Q: The target is translation initiation factor IF-1, with this sequence: MAKEEQIELEGVIVDTLPNTMFRVKLDNGHVITAHISGKMRKFYIRILTGDRVKVEMSPYDLTKGRITFRMK
The starting design is an antibody Fv, heavy chain then light chain: VH: EVQLVESGGGLVQPGGSLRLSCAASGFTDDAPVYHWVRQAPGKGLEWVARIITFANFIRYADSVKGRFTISADTSKNTAYLQMNSLRAEDTAVYYCAKPDGPTKATIMAVWGQGTLVTVSS VL: DIQMTQSPSSLSASVGDRVTITCRASQDLYVDGKYRLAWYQQKPGKAPKLLIYWASNLQSGVPSRFSGSGSGTDFTLTISSLQPEDFATYYCQQSAGSVYTFGQGTKVEIK

Co-folded model of the target and the binder:
């Protein structure tokens, strides 16, 4: 499996969706659908509207991302 | 109708500079990606650079790294290629290309007709 | 960088022939659930035109006589019944790496 550099961005949760998914407004105004990382799910990290998060994105699909960190 | 129009090509001496523009129109999708691809006379295609605009996420081919700069102005739906320290081997038709959707960001679905850059003394 | 090698470099064929062009990558092109391989057609003096993406998906507006197949490092573009407008140069292109590379091209000529 070839490894591609991931895009790391910050944004704010603007909506909660089913199946631990979230709508995130990135700092540049772009809106994506993101899921929480398996690590965050394993540690029961709760994410609410208004939370600031870090998101990883792949250059292959710019509509989706993975929330990797909840910021304070 | 979706359309890409390149401009800014011309004749330039070695060591010179040119700035290419790629104006996008008619796109209804959210694919914030521009590619530049060049083709030397009688030769094949060579990918040059890509920008993912909202993230300013940029990649260059090794052959142009350090000499070329890709940028975009999203308010104008336009990408640019600043070419410095031009060499004879940079002589080519330069194409701008875009995907037709954000799930296909690395796929060049829409192409302009190209702009010719000639680097000659 | 991932090198892309096309075969043959050129071929001569008649209208109605089945044409097969191959493309070999120096590395597996499977990334994020897709084979990151595309095929383009280019006629003299014109910009390239996308035919196939993700190795086997036909681009909208492309005739069904074009098809793509393959996996891993080996990929094939097939034209099932060559038409007069299909005489062109064909390129494969990978986007599995951090820089994208094209094959050297295959010129399809009238016999």
């Amino acid at each position: 499996m070839a490894k591609e550099e991931q895009i790391e961005l910050e944004g704010v949760i603007v909506d909660t969706l089913p199946n631990t998914m979230f709508r995130v407004k990135l700092d540049n105004g772009h809106v994506i659908t993101a899921h929480i990382s398996g690590k965050m799910r394993k540690f029961y990290i709760r994410i609410l509207t208004g939370d600031r998060v870090k998101v990883e994105m792949s250059p292959y699909d710019l509509t989706k991302g993975r929330i990797t960190f909840r910021m304070k | 109708e979706v359309q890409l129009v390149e401009s800014g090509g011309g004749l330039v001496q070695p060591g010179g500079s040119l700035r290419l523009s790629c104006a996008a129109s008619g796109f209804t999708d959210d694919a914030p990606v521009y590619h530049w691809v060049r083709q030397a006379p009688g030769k094949g295609l060579e990918w040059v650079a890509r920008i993912i605009t909202f993230a300013n996420f940029i990649r260059y081919a090794d052959s142009v790294k350090g000499r070329f700069t890709i940028s975009a102005d999203t308010s104008k739906n336009t990408a640019y290629l600043q070419m410095n320290s031009l060499r004879a081997e940079d002589t080519a038709v330069y194409y701008c290309a875009k995907p037709d959707g954000p799930t296909k960001a690395t796929i060049m679905a829409v192409w302009g007709q190209g702009t010719l850059v000639t680097v000659s003394s | 960088d991932i090198q892309m090698t096309q075969s043959p470099s050129s071929l001569s064929a008649s209208v109605g022939d089945r044409v097969t062009i191959t493309c070999r990558a120096s590395q597996d092109l499977y990334v994020d659930g897709k084979y990151r391989l595309a095929w383009y057609q280019q006629k003299p003096g014109k910009a390239p035109k996308l035919l196939i993406y993700w190795a086997s998906n036909l681009q909208s507006g492309v005739p069904s006589r074009f098809s793509g197949s393959g996996s891993g490092t080996d990929f094939t573009l097939t034209i099932s019944s060559l038409q007069p407008e299909d005489f062109a140069t064909y390129y494969c292109q990978q986007s599995a790496g951090s820089v994208y590379t094209f094959g050297q091209g295959t010129k399809v000529e009238i016999k």
Every statement about structure or binding here comes from computation, not from laboratory measurement. Trial 1 makes the substitutions heavy D30L/T103S, in CDR-H1 and CDR-H3, numbering each chain sequentially. What happens?

A: Predicted binding is stronger, so both substitutions are carried forward. Neither new side chain explains this directly: Leu30 finds no lasting contact, where Asp30 only brushed target His30, and Ser103 touches Asp61 more lightly than Thr103 did. The visible gains lie elsewhere, as heavy Arg50 forms a salt bridge with target Glu4 and heavy Ile52 reaches Ile7. The two substitutions can't be credited separately.

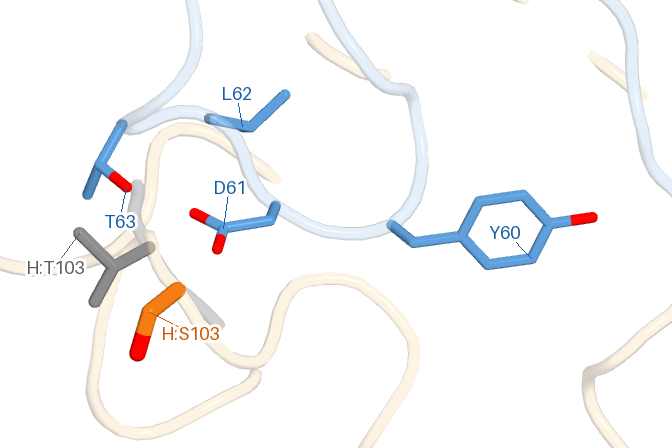
Heavy T103S beside target Tyr60, Asp61, Leu62 and Thr63, with the old side chain gray, the new one orange and the target blue. These views use one predicted model apiece and draw its polar contacts as dashes; the text goes by what most predictions agree on, which may be fewer bonds.

Q: Trial 2 combines heavy F57L, in CDR-H2, with light V31I, in CDR-L1. How does the pair compare with the running best?

A: Predicted binding is weaker, and the running best stays. Heavy Phe57 lies against Glu4, Ile7 and Pro59 of the target, while Leu57 keeps only Ile7. Light Ile31 holds on to Tyr60 but loses Lys3, and the heavy Arg50 salt bridge with Glu4 disappears. Leucine's smaller side chain may simply cover less here, though the light-chain change could share the blame.

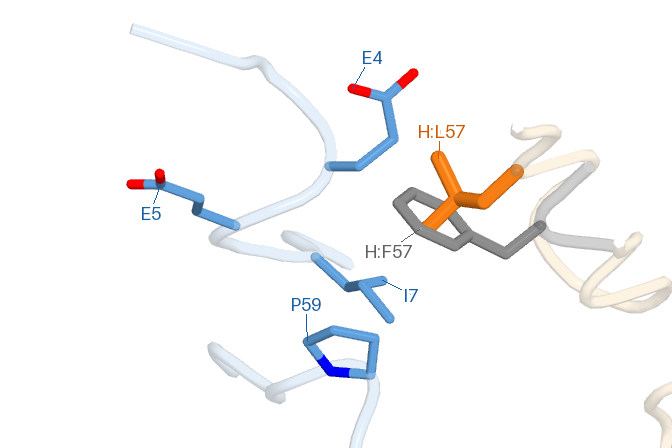
Heavy F57L with target Glu4, Glu5, Ile7 and Pro59.

Q: Trial 3 makes heavy P102I/S103Q, two neighbors in CDR-H3. Does predicted binding change?

A: It does: the pair is predicted to bind more weakly, and neither substitution is kept. The local picture doesn't show why. Ile102 retains the backbone pairing with target Leu62 and the contact with Thr63, and Gln103 even settles against Asp61. The losses are in CDR-H2, where Phe57 and Arg59 both come away from Glu4 and Ile52 from Ile7.

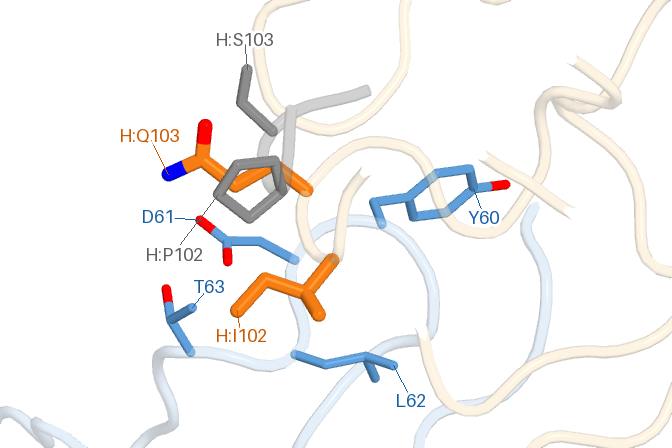
Heavy P102I and S103Q with target Tyr60, Asp61, Leu62 and Thr63.

Q: Trial 4 tests heavy S103Y alone. What does tyrosine do at this CDR-H3 position?

A: Predicted binding is weaker with tyrosine, so Ser103 remains. Tyr103 rests on target Asp61, which serine only grazes, yet heavy Phe57 loses Glu4 and Pro59, and heavy Arg59 loses Glu4. One inference is that a large side chain at 103 costs more across the rest of the interface than its own contact returns.

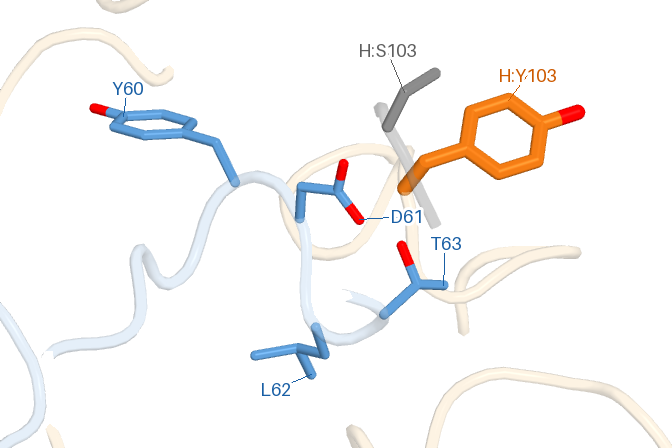
Heavy S103Y with target Tyr60, Asp61, Leu62 and Thr63.

Q: Trial 5 joins heavy V33F, in CDR-H1, to light R36Y, in CDR-L1. Where does that leave the design?

A: With weaker predicted binding, so the running best is unchanged. Heavy Phe33 makes only glancing contact with Pro59 and Leu62, little more than Val33 made with Leu62. Light Tyr36 stays against target Tyr60, just as Arg36 did. Elsewhere, heavy Ile52 loses Ile7 and heavy Arg59 loses Glu4. The added aromatic bulk seems to buy little, but the pair can't be separated.

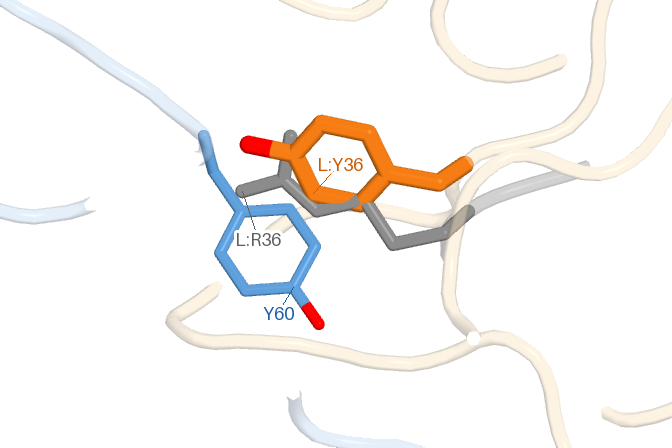
Light R36Y with target Tyr60.

Q: Trial 6 puts together heavy R50P, in CDR-H2, and light S98N, in CDR-L3. What is the outcome?

A: The combination is predicted to bind more weakly and is dropped. Heavy Arg50 has a salt bridge with target Glu4; Pro50 has no lasting contact at all. Light Ser98 also lies against Glu4, whereas Asn98 just skims Glu5. Proline carries no charge to answer the glutamate, which is a plausible reason, although the asparagine may contribute too.

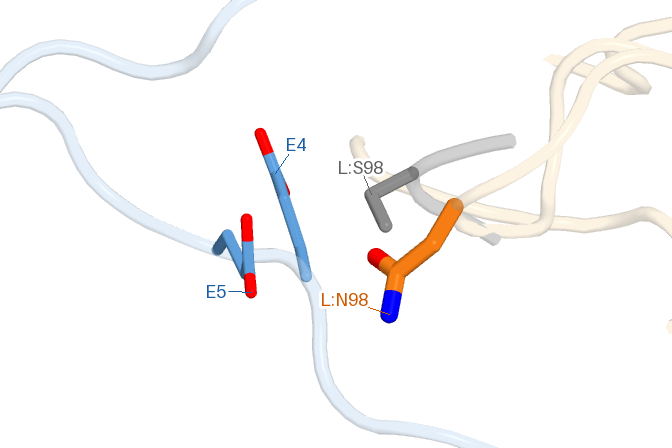
Light S98N with target Glu4 and Glu5.

Q: Trial 7 returns to CDR-H2 with heavy F57R as the only substitution. How does arginine fare?

A: Predicted binding is stronger, and Arg57 joins the running best. Phe57 touched Glu4, Ile7 and Pro59; Arg57 keeps Ile7 and uses its side chain to hydrogen-bond the backbone of Gln6. Heavy Leu30 now contacts Gly29 and His30, with a backbone hydrogen bond to Asn28. The Arg50 salt bridge with Glu4 is lost, so the gain isn't free. A likely reason is that a long, basic, polar side chain suits this acidic edge better than a phenyl ring.

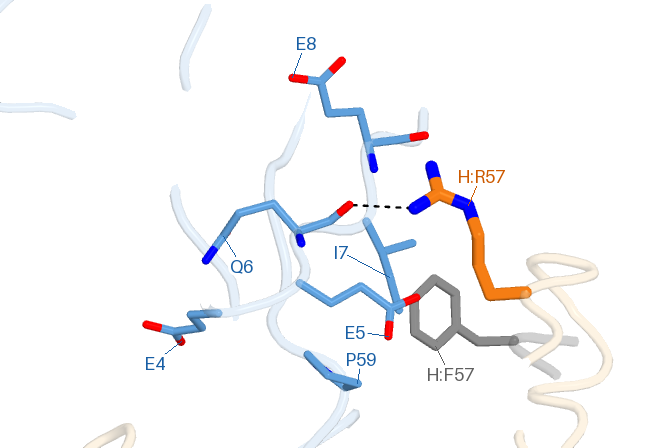
Heavy F57R with target Glu4, Glu5, Gln6, Ile7, Glu8 and Pro59.

Q: Trial 8 changes one light-chain residue, G97R in CDR-L3. Does a positive charge there matter?

A: Predicted binding is essentially unchanged, and Gly97 stays. Arg97 makes only passing contact with target Ala2, Glu4 and Tyr60, without a steady salt bridge. Meanwhile light Asp32 loses its hydrogen bond with Ser58, and light Ser95 its backbone hydrogen bond to Tyr60. A charge that never settles on its partner probably adds little.

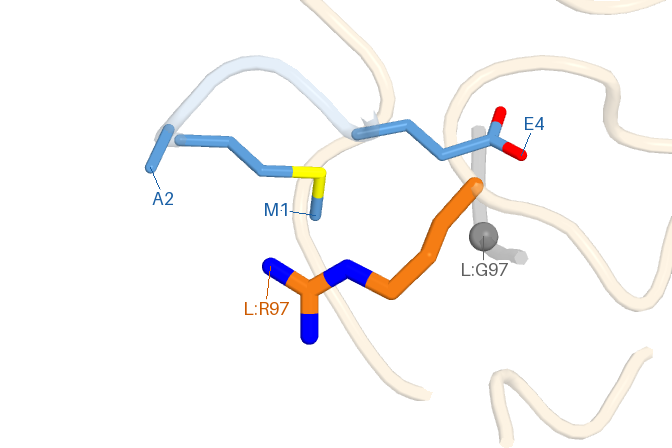
Light G97R with target Met1, Ala2 and Glu4.

Q: Trial 9 makes heavy S103T/T106V in CDR-H3, restoring the starting residue at 103. What follows?

A: Predicted binding is far weaker, and both substitutions are rejected. The nearby contacts don't account for so large a drop: Thr103 regains Asp61, and Val106 touches Pro59 as well as the Tyr60 that Thr106 already met. Farther away, heavy Leu30 loses its backbone hydrogen bond to Asn28 and its contact with Gly29. Valine also lacks threonine's hydroxyl, but nothing in the modelled contacts shows that this is the cause.

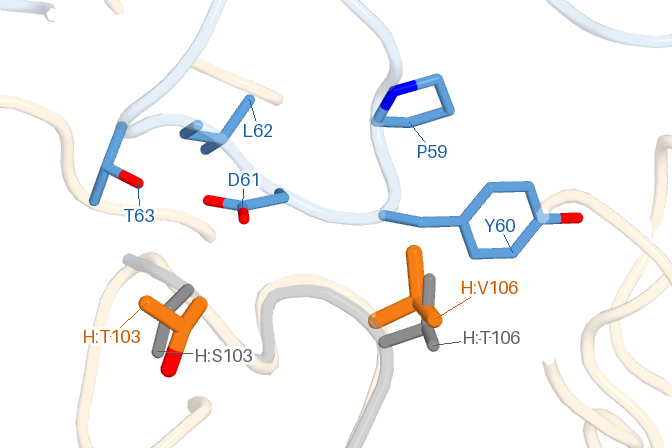
Heavy S103T and T106V with target Pro59, Tyr60, Asp61, Leu62 and Thr63.

Q: Trial 10 is light D32N, a single substitution in CDR-L1. What does removing the charge do?

A: Very little: predicted binding is about the same, and Asp32 is retained. Asp32 sits near the like-charged Glu4 of the target and hydrogen-bonds Ser58. Asn32 instead hydrogen-bonds Glu4 and touches Tyr60, while the backbone pairing between heavy Ala105 and Tyr60 is lost. Relief from repulsion may be offset by those losses.

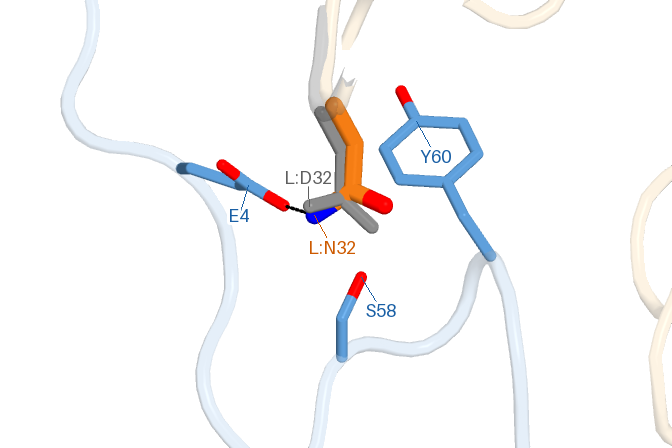
Light D32N with target Glu4, Ser58 and Tyr60.

Q: Trial 11 makes light G97T/S98A, side by side in CDR-L3. How does this pair do?

A: Predicted binding is stronger, and both enter the running best. Thr97 reaches target Met1, and Ala98 rests against Glu4, where Ser98 had no lasting contact. On the heavy chain, Arg50 shifts its salt bridge from Glu5 to Glu4 and Arg57 gains one with Glu4. Small side chains here may let the light chain sit close to the target's start, but which substitution matters more is unknown.

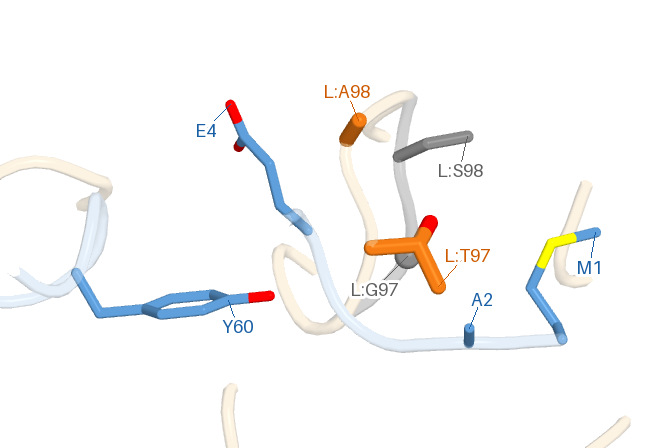
Light G97T and S98A with target Met1, Ala2, Glu4 and Tyr60.

Q: Trial 12 tries heavy I52D, alone, in CDR-H2. What is the effect?

A: Predicted binding is far weaker, so Ile52 stays. Isoleucine lies on target Pro59 and Leu62; Asp52 merely grazes Ile7 and Leu62. Heavy Leu30 also loses Asn28, Gly29 and His30. The simplest inference is that a charged acid is a poor match for a greasy patch.

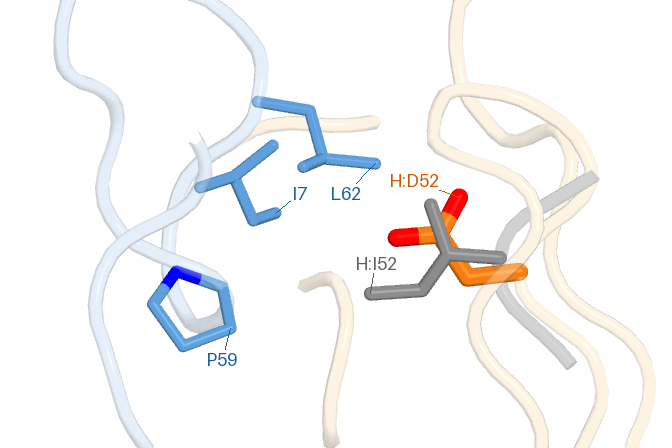
Heavy I52D with target Ile7, Pro59 and Leu62.

Q: Trial 13 pairs heavy A55V, in CDR-H2, with heavy T106Q, in CDR-H3. Do the larger side chains change the prediction?

A: Yes, toward weaker predicted binding, and neither is kept. Locally both seem to gain: Val55 touches Leu9 as well as Ile7, and Gln106 adds a side-chain hydrogen bond to the backbone of Pro59 while keeping Tyr60. But heavy Leu30 loses its backbone hydrogen bond to Asn28 and its contact with Gly29. The extra size may disturb that neighboring loop, though this is uncertain.

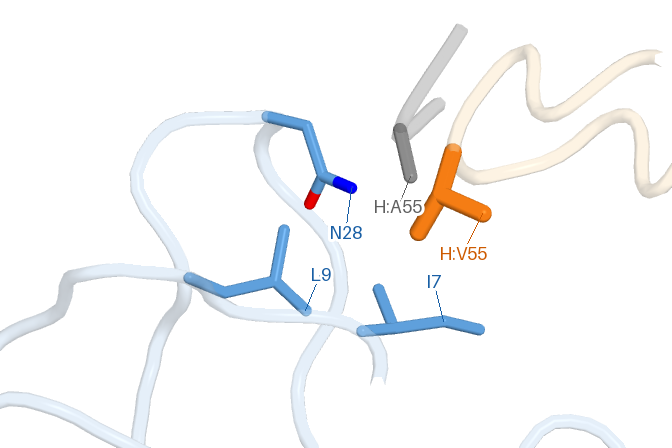
Heavy A55V with target Ile7, Leu9 and Asn28.

Q: Trial 14 makes heavy R57F/P102L, which puts the starting phenylalanine back at 57. What happens?

A: Predicted binding is far weaker, and the running best holds. Arg57 has a salt bridge with Glu4, side-chain hydrogen bonds to the backbone of Glu5 and Gln6, and contact with Ile7. Phe57 keeps only contacts with Glu4 and Ile7. Leu102 preserves what Pro102 had at Leu62 and Thr63. Losing arginine's charge and polarity is the more visible cost, but leucine's share can't be ruled out.

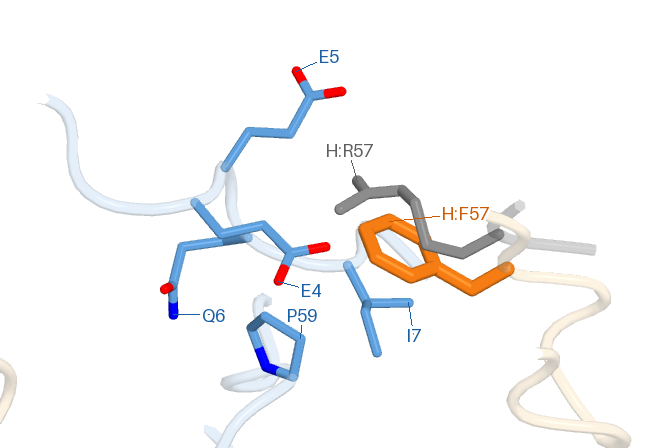
Heavy R57F with target Glu4, Glu5, Gln6, Ile7 and Pro59.

Q: Trial 15 combines heavy F54I, in CDR-H2, with light R36H, in CDR-L1. Where does predicted binding go?

A: It is stronger, and both substitutions are carried forward. That isn't obvious from the contacts: Phe54 spans Leu9, Leu26, Asn28, His30, Met57 and Leu62, while Ile54 keeps just Leu26, Asn28 and His30. Light His36 remains on Tyr60, as Arg36 was. Heavy Leu30 adds contact with Asn28, and heavy Arg57 with Glu5. Perhaps the smaller Ile54 lets its neighbors settle better, but the pair hides each one's share.

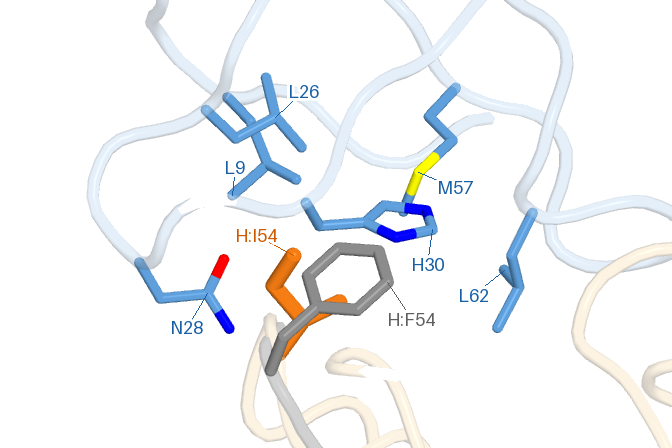
Heavy F54I with target Leu9, Leu26, Asn28, His30, Met57 and Leu62.

Q: Trial 16 makes light S95N/T97L in CDR-L3. Is there a difference?

A: Hardly any; predicted binding is about the same, and the running best stands. Asn95 grazes Tyr60 just as Ser95 does. Leu97 gains firmer contact with Ala2 and Glu4, but light Ala98 loses Glu4 and heavy Arg57 loses Glu5 and Ile7. Gains and losses seem to cancel.

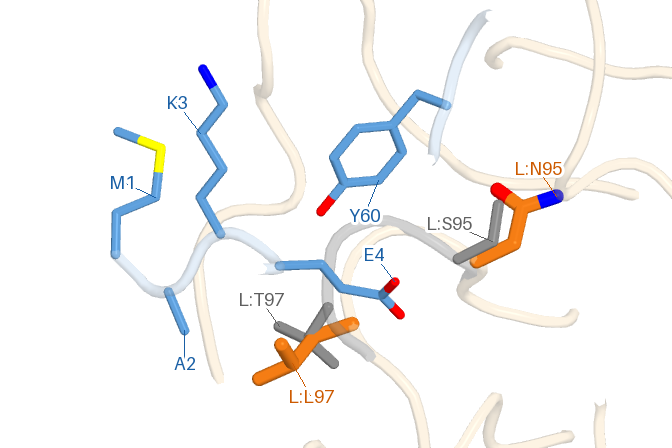
Light S95N and T97L with target Met1, Ala2, Lys3, Glu4 and Tyr60.

Q: Which design is the overall best, and how does it compare with the start?

A: It is the one from trial 15, carrying heavy D30L, F54I, F57R and T103S with light R36H, G97T and S98A. Its predicted binding is far stronger than the starting design's.
The overall best, heavy chain then light chain: VH: EVQLVESGGGLVQPGGSLRLSCAASGFTDLAPVYHWVRQAPGKGLEWVARIITIANRIRYADSVKGRFTISADTSKNTAYLQMNSLRAEDTAVYYCAKPDGPSKATIMAVWGQGTLVTVSS VL: DIQMTQSPSSLSASVGDRVTITCRASQDLYVDGKYHLAWYQQKPGKAPKLLIYWASNLQSGVPSRFSGSGSGTDFTLTISSLQPEDFATYYCQQSATAVYTFGQGTKVEIK

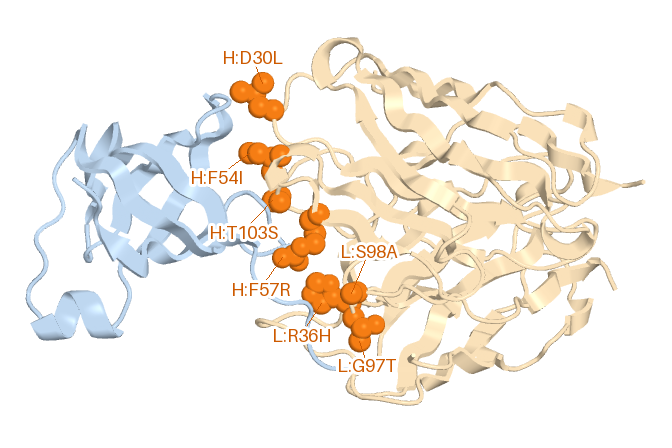
The whole final complex, target pale blue and binder pale orange, with the side chains that differ from the start as orange spheres.

Q: What, then, does this target want from a binder?

A: The predictions favor basic side chains from CDR-H2 facing Glu4 and Glu5. Arginine at heavy 57 has the clearest support: it helps alone, and designs with leucine or phenylalanine there do worse, though those came with other changes. Arg50 and Arg59 also form salt bridges in the final model; replacing Arg50 was tried only alongside another substitution, and Arg59 was never varied.

Heavy 52 needs a greasy side chain against Ile7, Pro59 and Leu62, and aspartate there is best avoided. Isoleucine at heavy 54 serves well beside Leu26 and His30, though its benefit is shared with light His36.

In CDR-H3, serine at 103 looks preferable to anything larger: tyrosine fails alone, and glutamine and threonine fail in company. Pro102 and Thr106 are also best left in place, on the weaker evidence of paired trials. Pro102 and Ala105 pair through their backbones with Leu62 and Tyr60.

On the light chain, threonine and alanine at 97 and 98 help as a pair near Met1 and Glu4, while 97 tolerates arginine, and leucine alongside Asn95, without clear gain. Light 32 accepts aspartate or asparagine. Across the trials, a new local contact often fails to improve predicted binding, so a substitution is best judged by what it does to the whole interface.